# Nanobody mutations against a secretion system sorting domain

The target is a secretion system C-terminal sorting domain-containing protein from the FCB group of bacteria, and the sequence shown may be just one domain of it.

Target sequence: MPVNYPVIQAYPNPFNPTTVISFELPVSSLVNLAVYDVSGRLISTVVNGWRDAGVHEVTFDGSGLVSGIYIYQLDIGSHSASGKMVLMK

Starting nanobody (VHH): EVQLVESGGGTVQPGGSLRLSCEVSGTISSDYDGGWDRQAPGKQRELVATIFKDGITVYADSVKGRFAISRDKDKNTVYLEMNNLKPEDTAVYYCDVDAISDLTGLEVFSWGQGTQVTVSS

This is the structural model for those sequences.
Amino acid sequence: MPVNYPVIQAYPNPFNPTTVISFELPVSSLVNLAVYDVSGRLISTVVNGWRDAGVHEVTFDGSGLVSGIYIYQLDIGSHSASGKMVLMK
Amino acid sequence: EVQLVESGGGTVQPGGSLRLSCEVSGTISSDYDGGWDRQAPGKQRELVATIFKDGITVYADSVKGRFAISRDKDKNTVYLEMNNLKPEDTAVYYCDVDAISDLTGLEVFSWGQGTQVTVSS
């Protein structure tokens, strides 16, 4: 099995009011997936804990949030990834 | 690593126009999402516009019909054309980019250092 970096995406994007953040782990890892607002304030810790290798999908619910930019950040030890989600109510 | 260089800010009278540019460089794929956000003194940073890699654009309600975001893939540059500028548009404007690093294969979201836009009578 090839060793790859995690693949992460959020779909739909833009979203209203929910999106699914999906990521693929090449090996079992301790995962932190968090969402921040444009000011860097933590909105939600979506995943925190051990996850097996494979594809994971988690729903992010923005119904209590204002329209704007939200940043997801995935950390799995020595690797991290981040991306932009756009909430358009 | 992604590097963003904003330019095009300045001072204009109400009703004037400016074009902001954001030159995107680094070891990234040529296929990225771009955007602009702004922060006025004493206010929270807010979305202005986003252009997705597939060409879809999104605008804040306060700028619809006045601002246009675009991207020139040949110059690797994201633009914000601002027309009919108003005093409430005065802010620091930040470019943002969401790209895949060619070095790591990981998605990286980045902001620029910002460019000042001042609309004064």
């Amino acid at each position: 099995m090839p060793v790859n970096y995690p693949v992460i995406q959020a779909y739909p994007n833009p979203f209203n009011p929910t999106t699914v953040i999906s990521f693929e782990l090449p090996v079992s890892s301790l995962v932190n997936l968090a969402v921040y607002d444009v000011s860097g304030r933590l909105i939600s810790t979506v995943v925190n804990g051990w996850r097996d290798a494979g594809v994971h999908e988690v729903t992010f619910d923005g119904s209590g949030l204002v329209s704007g930019i939200y940043i997801y950040q995935l950390d799995i030890g020595s690797h991290s990834a981040s991306g932009k989600m756009v909430l358009m109510k | 690593e992604v590097q963003l260089v904003e330019s095009g800010g300045g001072t204009v009278q109400p009703g004037g126009s400016l074009r902001l540019s954001c030159e995107v460089s680094g070891t990234i794929s040529s296929d990225y999402d771009g955007g602009w956000d702004r922060q006025a003194p004493g206010k929270q940073r807010e979305l202005v516009a986003t252009i997705f890699k597939d060409g879809i654009t999104v605008y804040a309600d306060s700028v619809k019909g006045r601002f246009a975001i675009s991207r020139d893939k040949d110059k690797n540059t994201v633009y914000l054309e601002m027309n009919n500028l108003k005093p409430e548009d005065t802010a620091v404007y930040y470019c943002d980019v969401d790209a895949i690093s060619d070095l790591t294969g990981l998605e990286v979201f980045s902001w620029g250092q910002g460019t000042q836009v001042t609309v004064s009578s």

The site spans strand residues of the target, including G68, I69, I71, Y72, S82 to K84, V86 and M88, and loop residues Y5, P6, N13, P14 and V38. The nanobody's CDR3 runs alongside target S82 to K84, CDR2 covers P14, V86 and M88, and framework residues R45, L47 and W111 lie against V38, G68, I69 and I71. Numbering is sequential along each chain and follows no antibody scheme.

Nothing here is measured: the structures are predicted, and every effect is judged from the computed interface. Each step mutates the baseline, the best nanobody so far, and is compared with it.

## 1. L106Y

Binder L106, in CDR3, rests against target Y5 and P6. With tyrosine in its place, predicted affinity is about the same, and the baseline stays. Y106 keeps Y5, leaves P6, and both touches and hydrogen bonds to target H79. The gain and the loss may simply cancel.

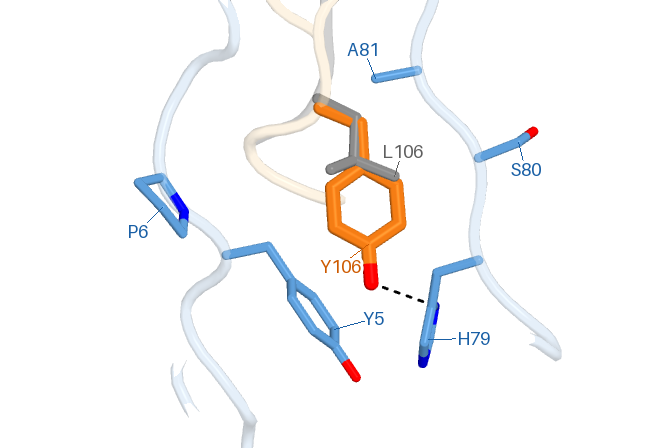
L106Y near target Y5, P6 and H79, with the old side chain in gray, the new one in orange and target residues in blue. Only one of the repeated predictions is pictured each time, with dashes for its possible hydrogen bonds; the description keeps to bonds found in a majority of the models.

## 2. F109N

In CDR3, F109 lies against target I71, S82, G83 and K84, and its backbone hydrogen bonds to S82. Predicted affinity falls sharply with asparagine, which is discarded. The variant has no reliable pose from which to read contacts. A small polar amide is probably a poor substitute for a ring covering I71 and the flat surface at G83.

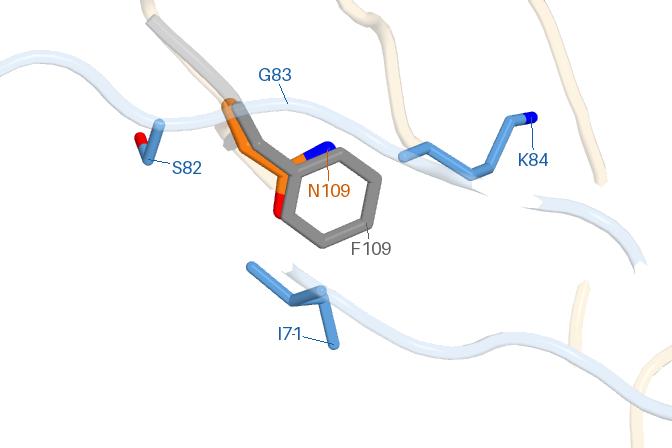
F109N overlaid on the baseline pose, with target I71, S82, G83 and K84.

## 3. Y59F/V108T

Y59, in CDR2, only grazes target M88, while V108, in CDR3, makes a backbone-to-backbone hydrogen bond with target S82. The pair is expected to help and becomes the baseline. F59 and T108 show the same contacts as their predecessors, so the interface offers no explanation, and this step cannot divide the credit.

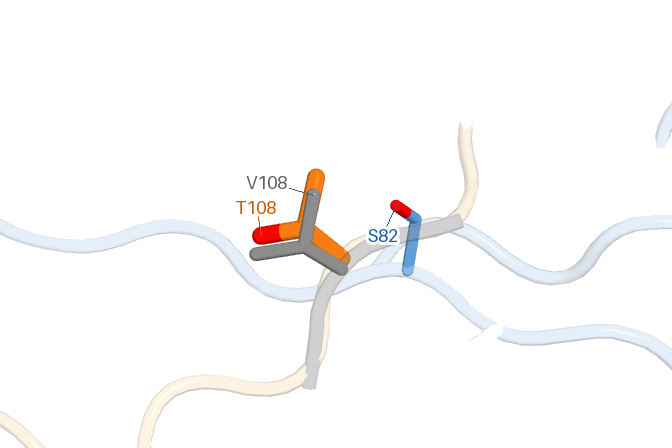
V108T beside target S82.

## 4. G35F/G105S

G35, in CDR1, brushes target K84, and G105, in CDR3, has no consistent target contact. Together the mutations are expected to hurt badly, and both are dropped. No dependable pose emerges. Glycine fits tight spaces and unusual backbone angles, so either replacement could be responsible.

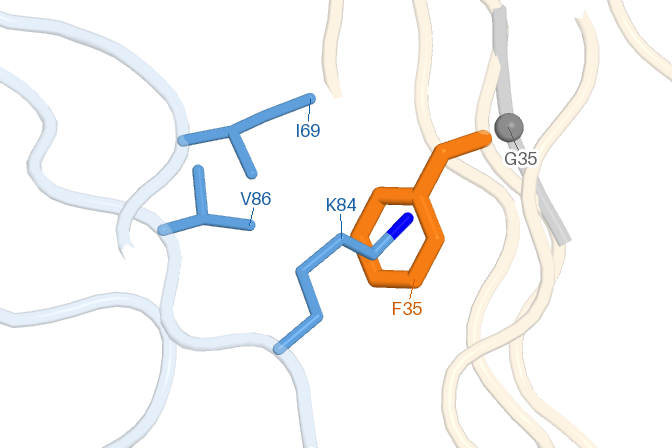
G35F laid onto the baseline pose, with target I69, K84 and V86.

## 5. D98Y

D98, in CDR3, sits against target G83 and K84 and hydrogen bonds to the K84 backbone. Tyrosine brings a large fall in predicted affinity, so aspartate stays. The variant cannot be placed with confidence. A bulky ring likely cannot reproduce a short carboxylate's close approach to the strand, and it also removes a negative charge near the lysine.

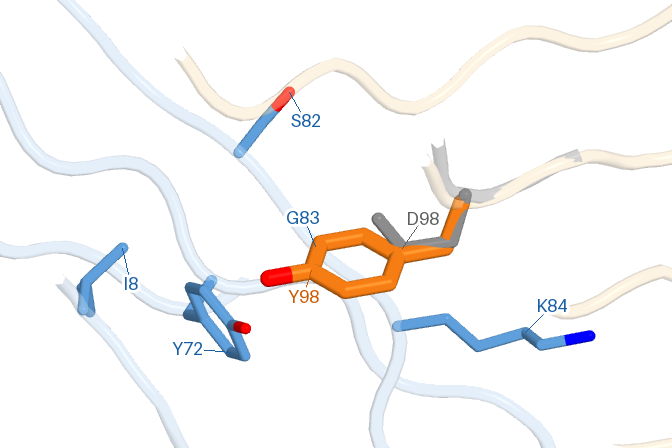
D98Y superimposed on the baseline pose, with target Y72, G83 and K84.

## 6. E107R

CDR3 residue E107 hydrogen bonds to target Y72, touches Y72, S82 and G83, and pairs its backbone with S82. Predicted affinity rises with arginine, which joins the baseline. R107 keeps the hydrogen bonds to Y72 and S82, and now also lies against target I8 and hydrogen bonds to its backbone. The likely advantage is reach, with a long side chain carrying hydrogen bond donors to another strand.

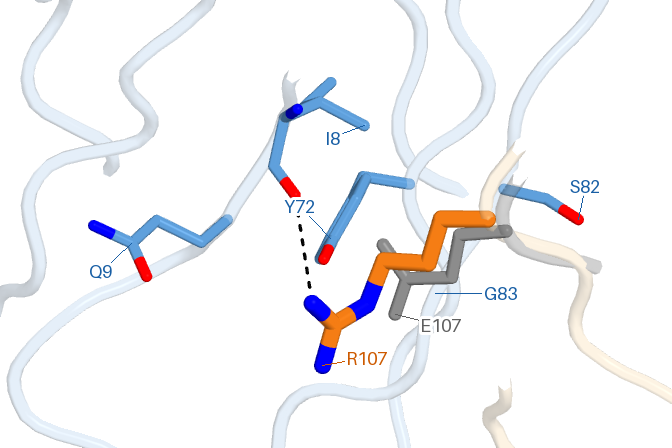
E107R with target I8, Y72, S82 and G83.

## 7. D33S/F52Y

D33, in CDR1, makes no lasting target contact, whereas F52, in CDR2, nestles against target N13, P14 and V86. Predicted affinity falls steeply, and neither mutation is kept. S33 remains off the target, Y52 retains only P14, and binder T50 loses target V86. The added hydroxyl may push the ring out of a snug site, though an effect of D33S cannot be excluded.

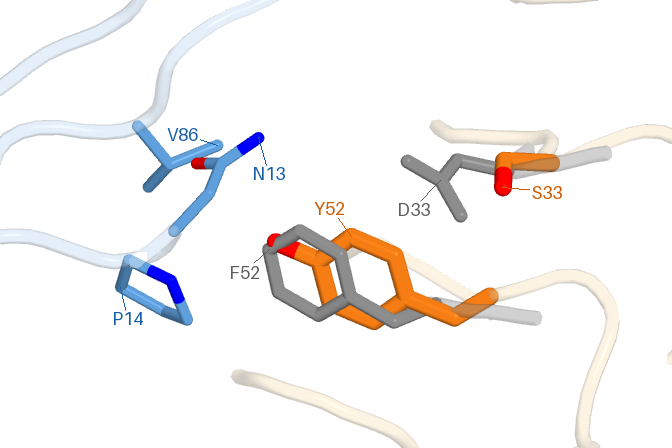
F52Y and D33S, with target N13, P14 and V86.

## 8. Y32F

Y32 is a CDR1 residue with no regular contact on the target. Removing its hydroxyl leaves predicted affinity essentially level, and the baseline is unchanged. F32 stays clear of the target too, so the hydroxyl seems to matter little.

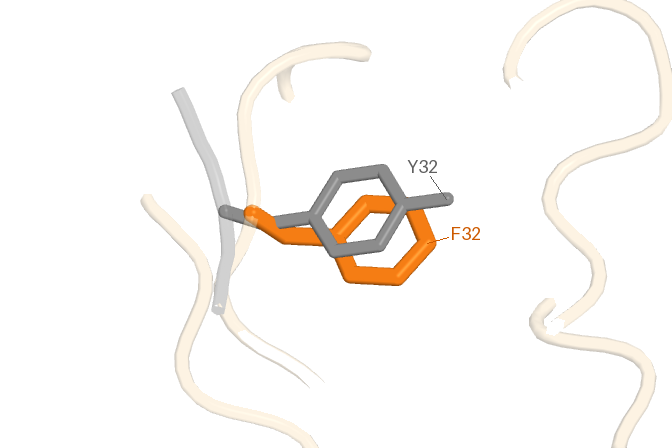
Y32F, with no target residue close enough to draw.

## 9. G35P

G35, at the edge of contact with target K84, is now mutated alone. Proline is expected to hurt severely and is rejected. As in step 4, there is no trustworthy pose. The two results suggest that this position needs glycine's small size or backbone freedom, although only this one isolates it.

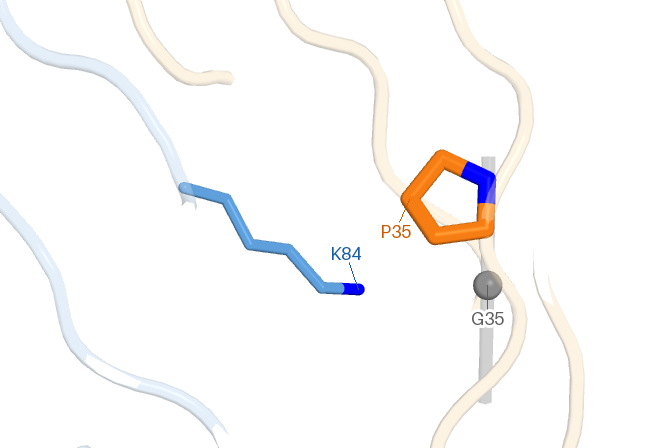
G35P beside target K84.

## 10. G34K/V58I

G34, in CDR1, just reaches target K84, and V58, in CDR2, contacts target P14 and M88. Predicted affinity falls, and the pair is set aside. K34 still only skims K84, I58 trades P14 for V86 while keeping M88, and binder T50 loses V86. Placing one lysine near another may be unfavorable, or isoleucine may crowd T50, but the two effects cannot be separated.

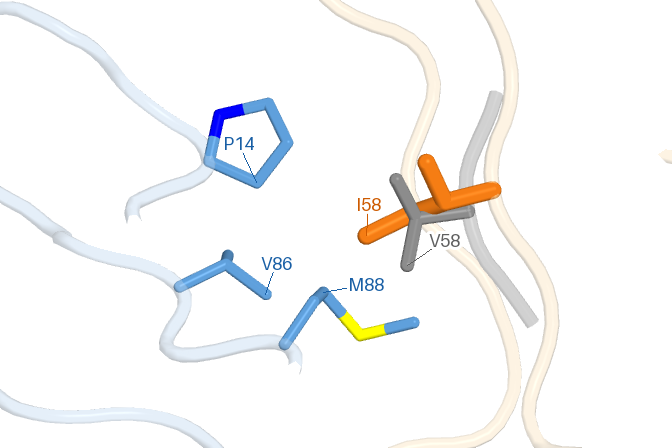
V58I with target P14, V86 and M88.

## 11. V58K

V58, against target P14 and M88, next becomes lysine. This is expected to make little difference, so valine stays. K58 keeps both contacts, presumably through its hydrocarbon stem. Elsewhere, binder L106 gains target A81, while binder T50 loses both V86 and its hydrogen bond to K84. Losing the T50 contact with V86 is therefore not necessarily costly in itself.

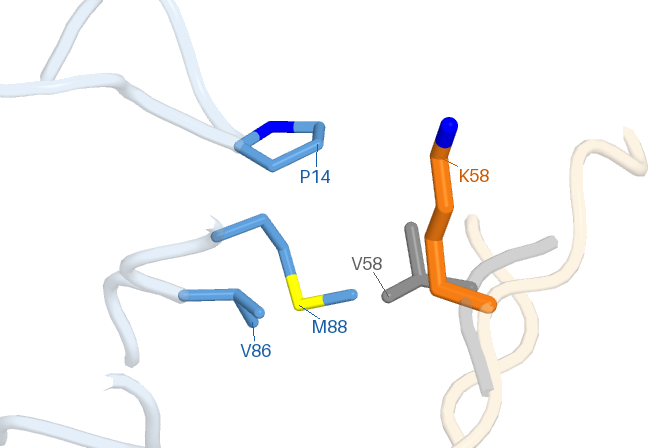
V58K with target P14, V86 and M88.

## 12. F109L

F109, which covers target I71 and S82 to K84, is replaced by leucine. Predicted affinity falls, and phenylalanine is retained. L109 preserves the backbone hydrogen bonds to S82 and still touches I71, G83 and K84, but no longer packs against S82. The loss is milder than with asparagine, suggesting that a nonpolar side chain does part of the job and a broad ring does it better.

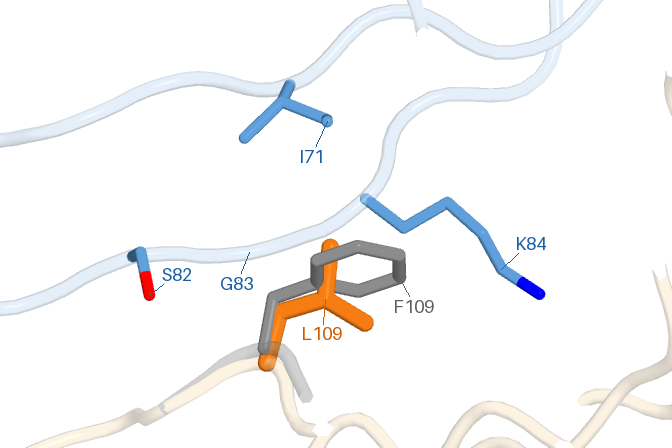
F109L with target I71, S82, G83 and K84.

## 13. F52W/T104I

F52 contacts target N13, P14 and V86, and T104, in CDR3, lightly touches target Y5. The combination is expected to hurt greatly and is not carried forward. W52 keeps the same partners and I104 settles against Y5, while binder T50 loses V86. The larger ring may displace its neighbors, but this step alone cannot assign the blame.

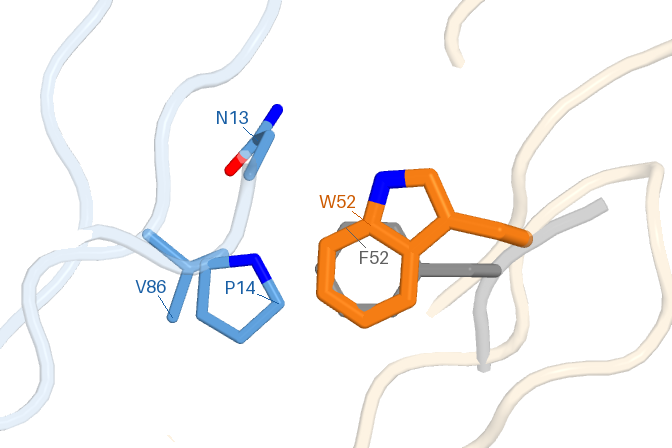
F52W, one of this step's mutations, with target N13, P14 and V86.

## 14. F52W

The same replacement of F52, against target N13, P14 and V86, is made with T104 intact. Predicted affinity again falls a long way, and F52 stays. W52 touches the same residues, and binder T50 again loses V86. Tryptophan is thus enough to account for step 13, leaving the effect of T104I unknown. Taken with step 7, this suggests a site with little room beyond a phenyl ring.

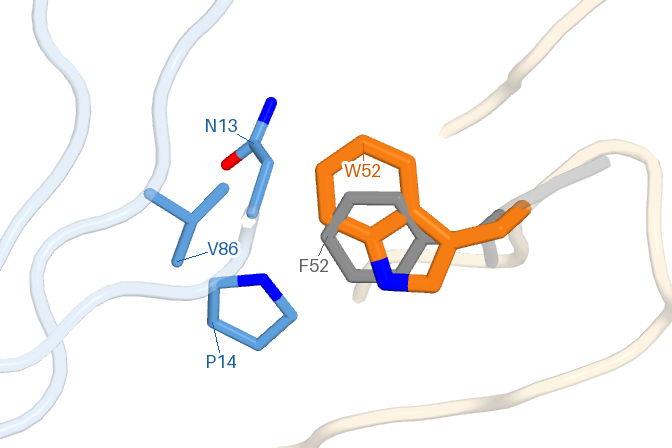
F52W alone, with target N13, P14 and V86.

## 15. R107V

R107 lies against target I8 and Y72, hydrogen bonding to Y72 and the I8 backbone. Valine is expected to hurt, so arginine remains. V107 keeps only the backbone pairing with target S82. It is likely too short to span the gap, and its side chain cannot form the hydrogen bonds that glutamate and arginine make.

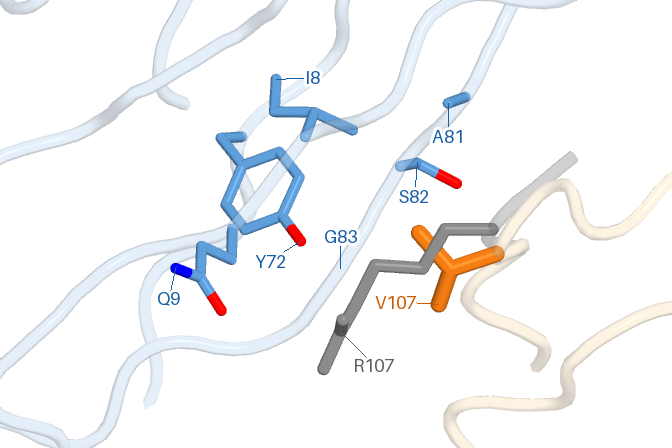
R107V with target I8, Y72 and S82.

## 16. S30T

S30, in CDR1, has no persistent contact with the target. With threonine, predicted affinity rises, and this variant becomes the baseline. T30 is also off the interface, so contacts do not explain the gain. An indirect effect on loop shape is possible.

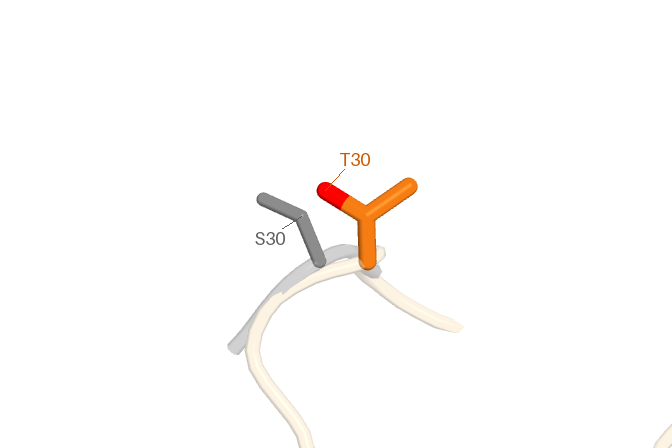
S30T, with no target residue near enough to show.

## 17. F59Y

F59, in marginal contact with target M88, returns to the starting tyrosine. Predicted affinity falls, and F59 is kept. Y59 makes the same faint contact, leaving the cause unclear. Still, the reversal isolates a preference for phenylalanine in this background, suggesting that Y59F contributed in step 3.

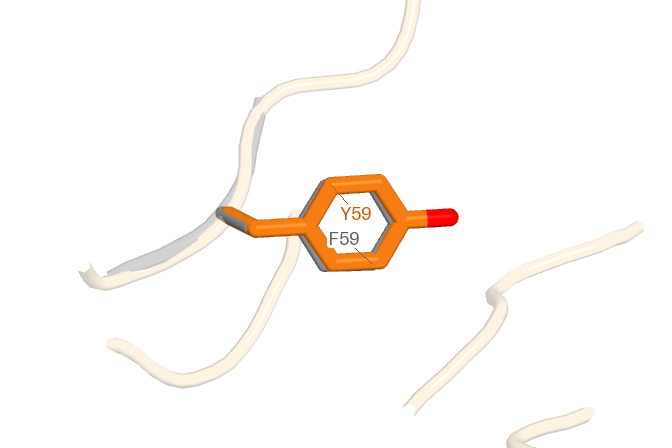
F59Y, with no target residue in drawing range.

## 18. T108D

T108 pairs its backbone with target S82. Aspartate is expected to hurt and is not adopted. D108 keeps that hydrogen bond, but neighboring binder R107 no longer packs against target I8. Valine and threonine are both beta-branched and favor extended strands, so aspartate may support this segment less well, or its charge may draw the arginine aside.

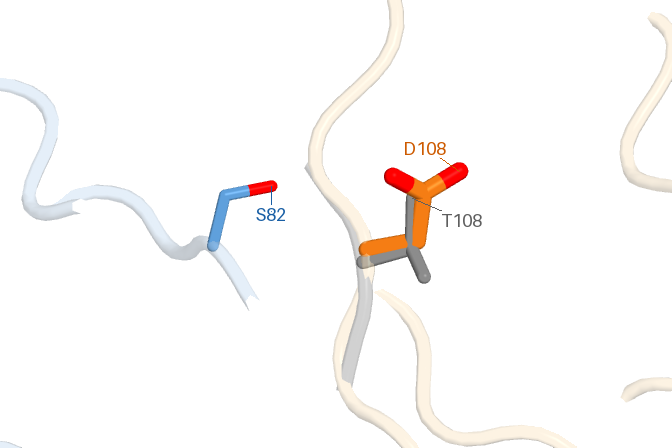
T108D beside target S82.

## What the target wants from a binder

The best design carries S30T/Y59F/E107R/V108T. Its predicted affinity is far above the starting nanobody's, and its interface is modelled with confidence.

Final sequence: EVQLVESGGGTVQPGGSLRLSCEVSGTISTDYDGGWDRQAPGKQRELVATIFKDGITVFADSVKGRFAISRDKDKNTVYLEMNNLKPEDTAVYYCDVDAISDLTGLRTFSWGQGTQVTVSS

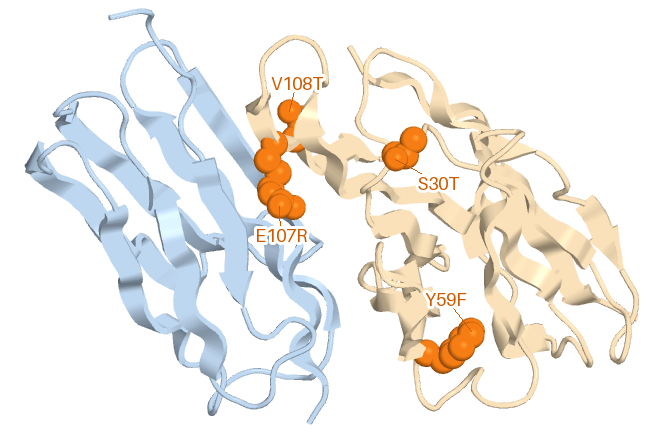
The whole final complex, with the target in pale blue, the binder in pale orange and side chains that differ from the start as orange spheres.

The predictions favor a CDR3 whose backbone, at positions 107 to 109, hydrogen bonds to target S82. Along it they prefer a long hydrogen bond donor, arginine, at 107 to reach target I8 and Y72, threonine over aspartate at 108, and phenylalanine at 109 to cover target I71 and G83. Target K84 is held by a backbone hydrogen bond from binder D98, a salt bridge from D96 and a hydrogen bond from T50. Of these, only D98 is tested, and it is preferred to a bulky aromatic.

In CDR2, the predictions favor phenylalanine at 52 against target N13, P14 and V86. Binder positions 58 and 106 look more tolerant, accepting lysine and tyrosine respectively. Framework R45, L47 and W111 complete the interface but are untested. Binder T30 and F59 are favored for reasons their contacts do not reveal.

The changes the predictions discourage are enlarging F52 or D98, shrinking R107 or F109, putting aspartate at 108, and giving up G35, at least for proline.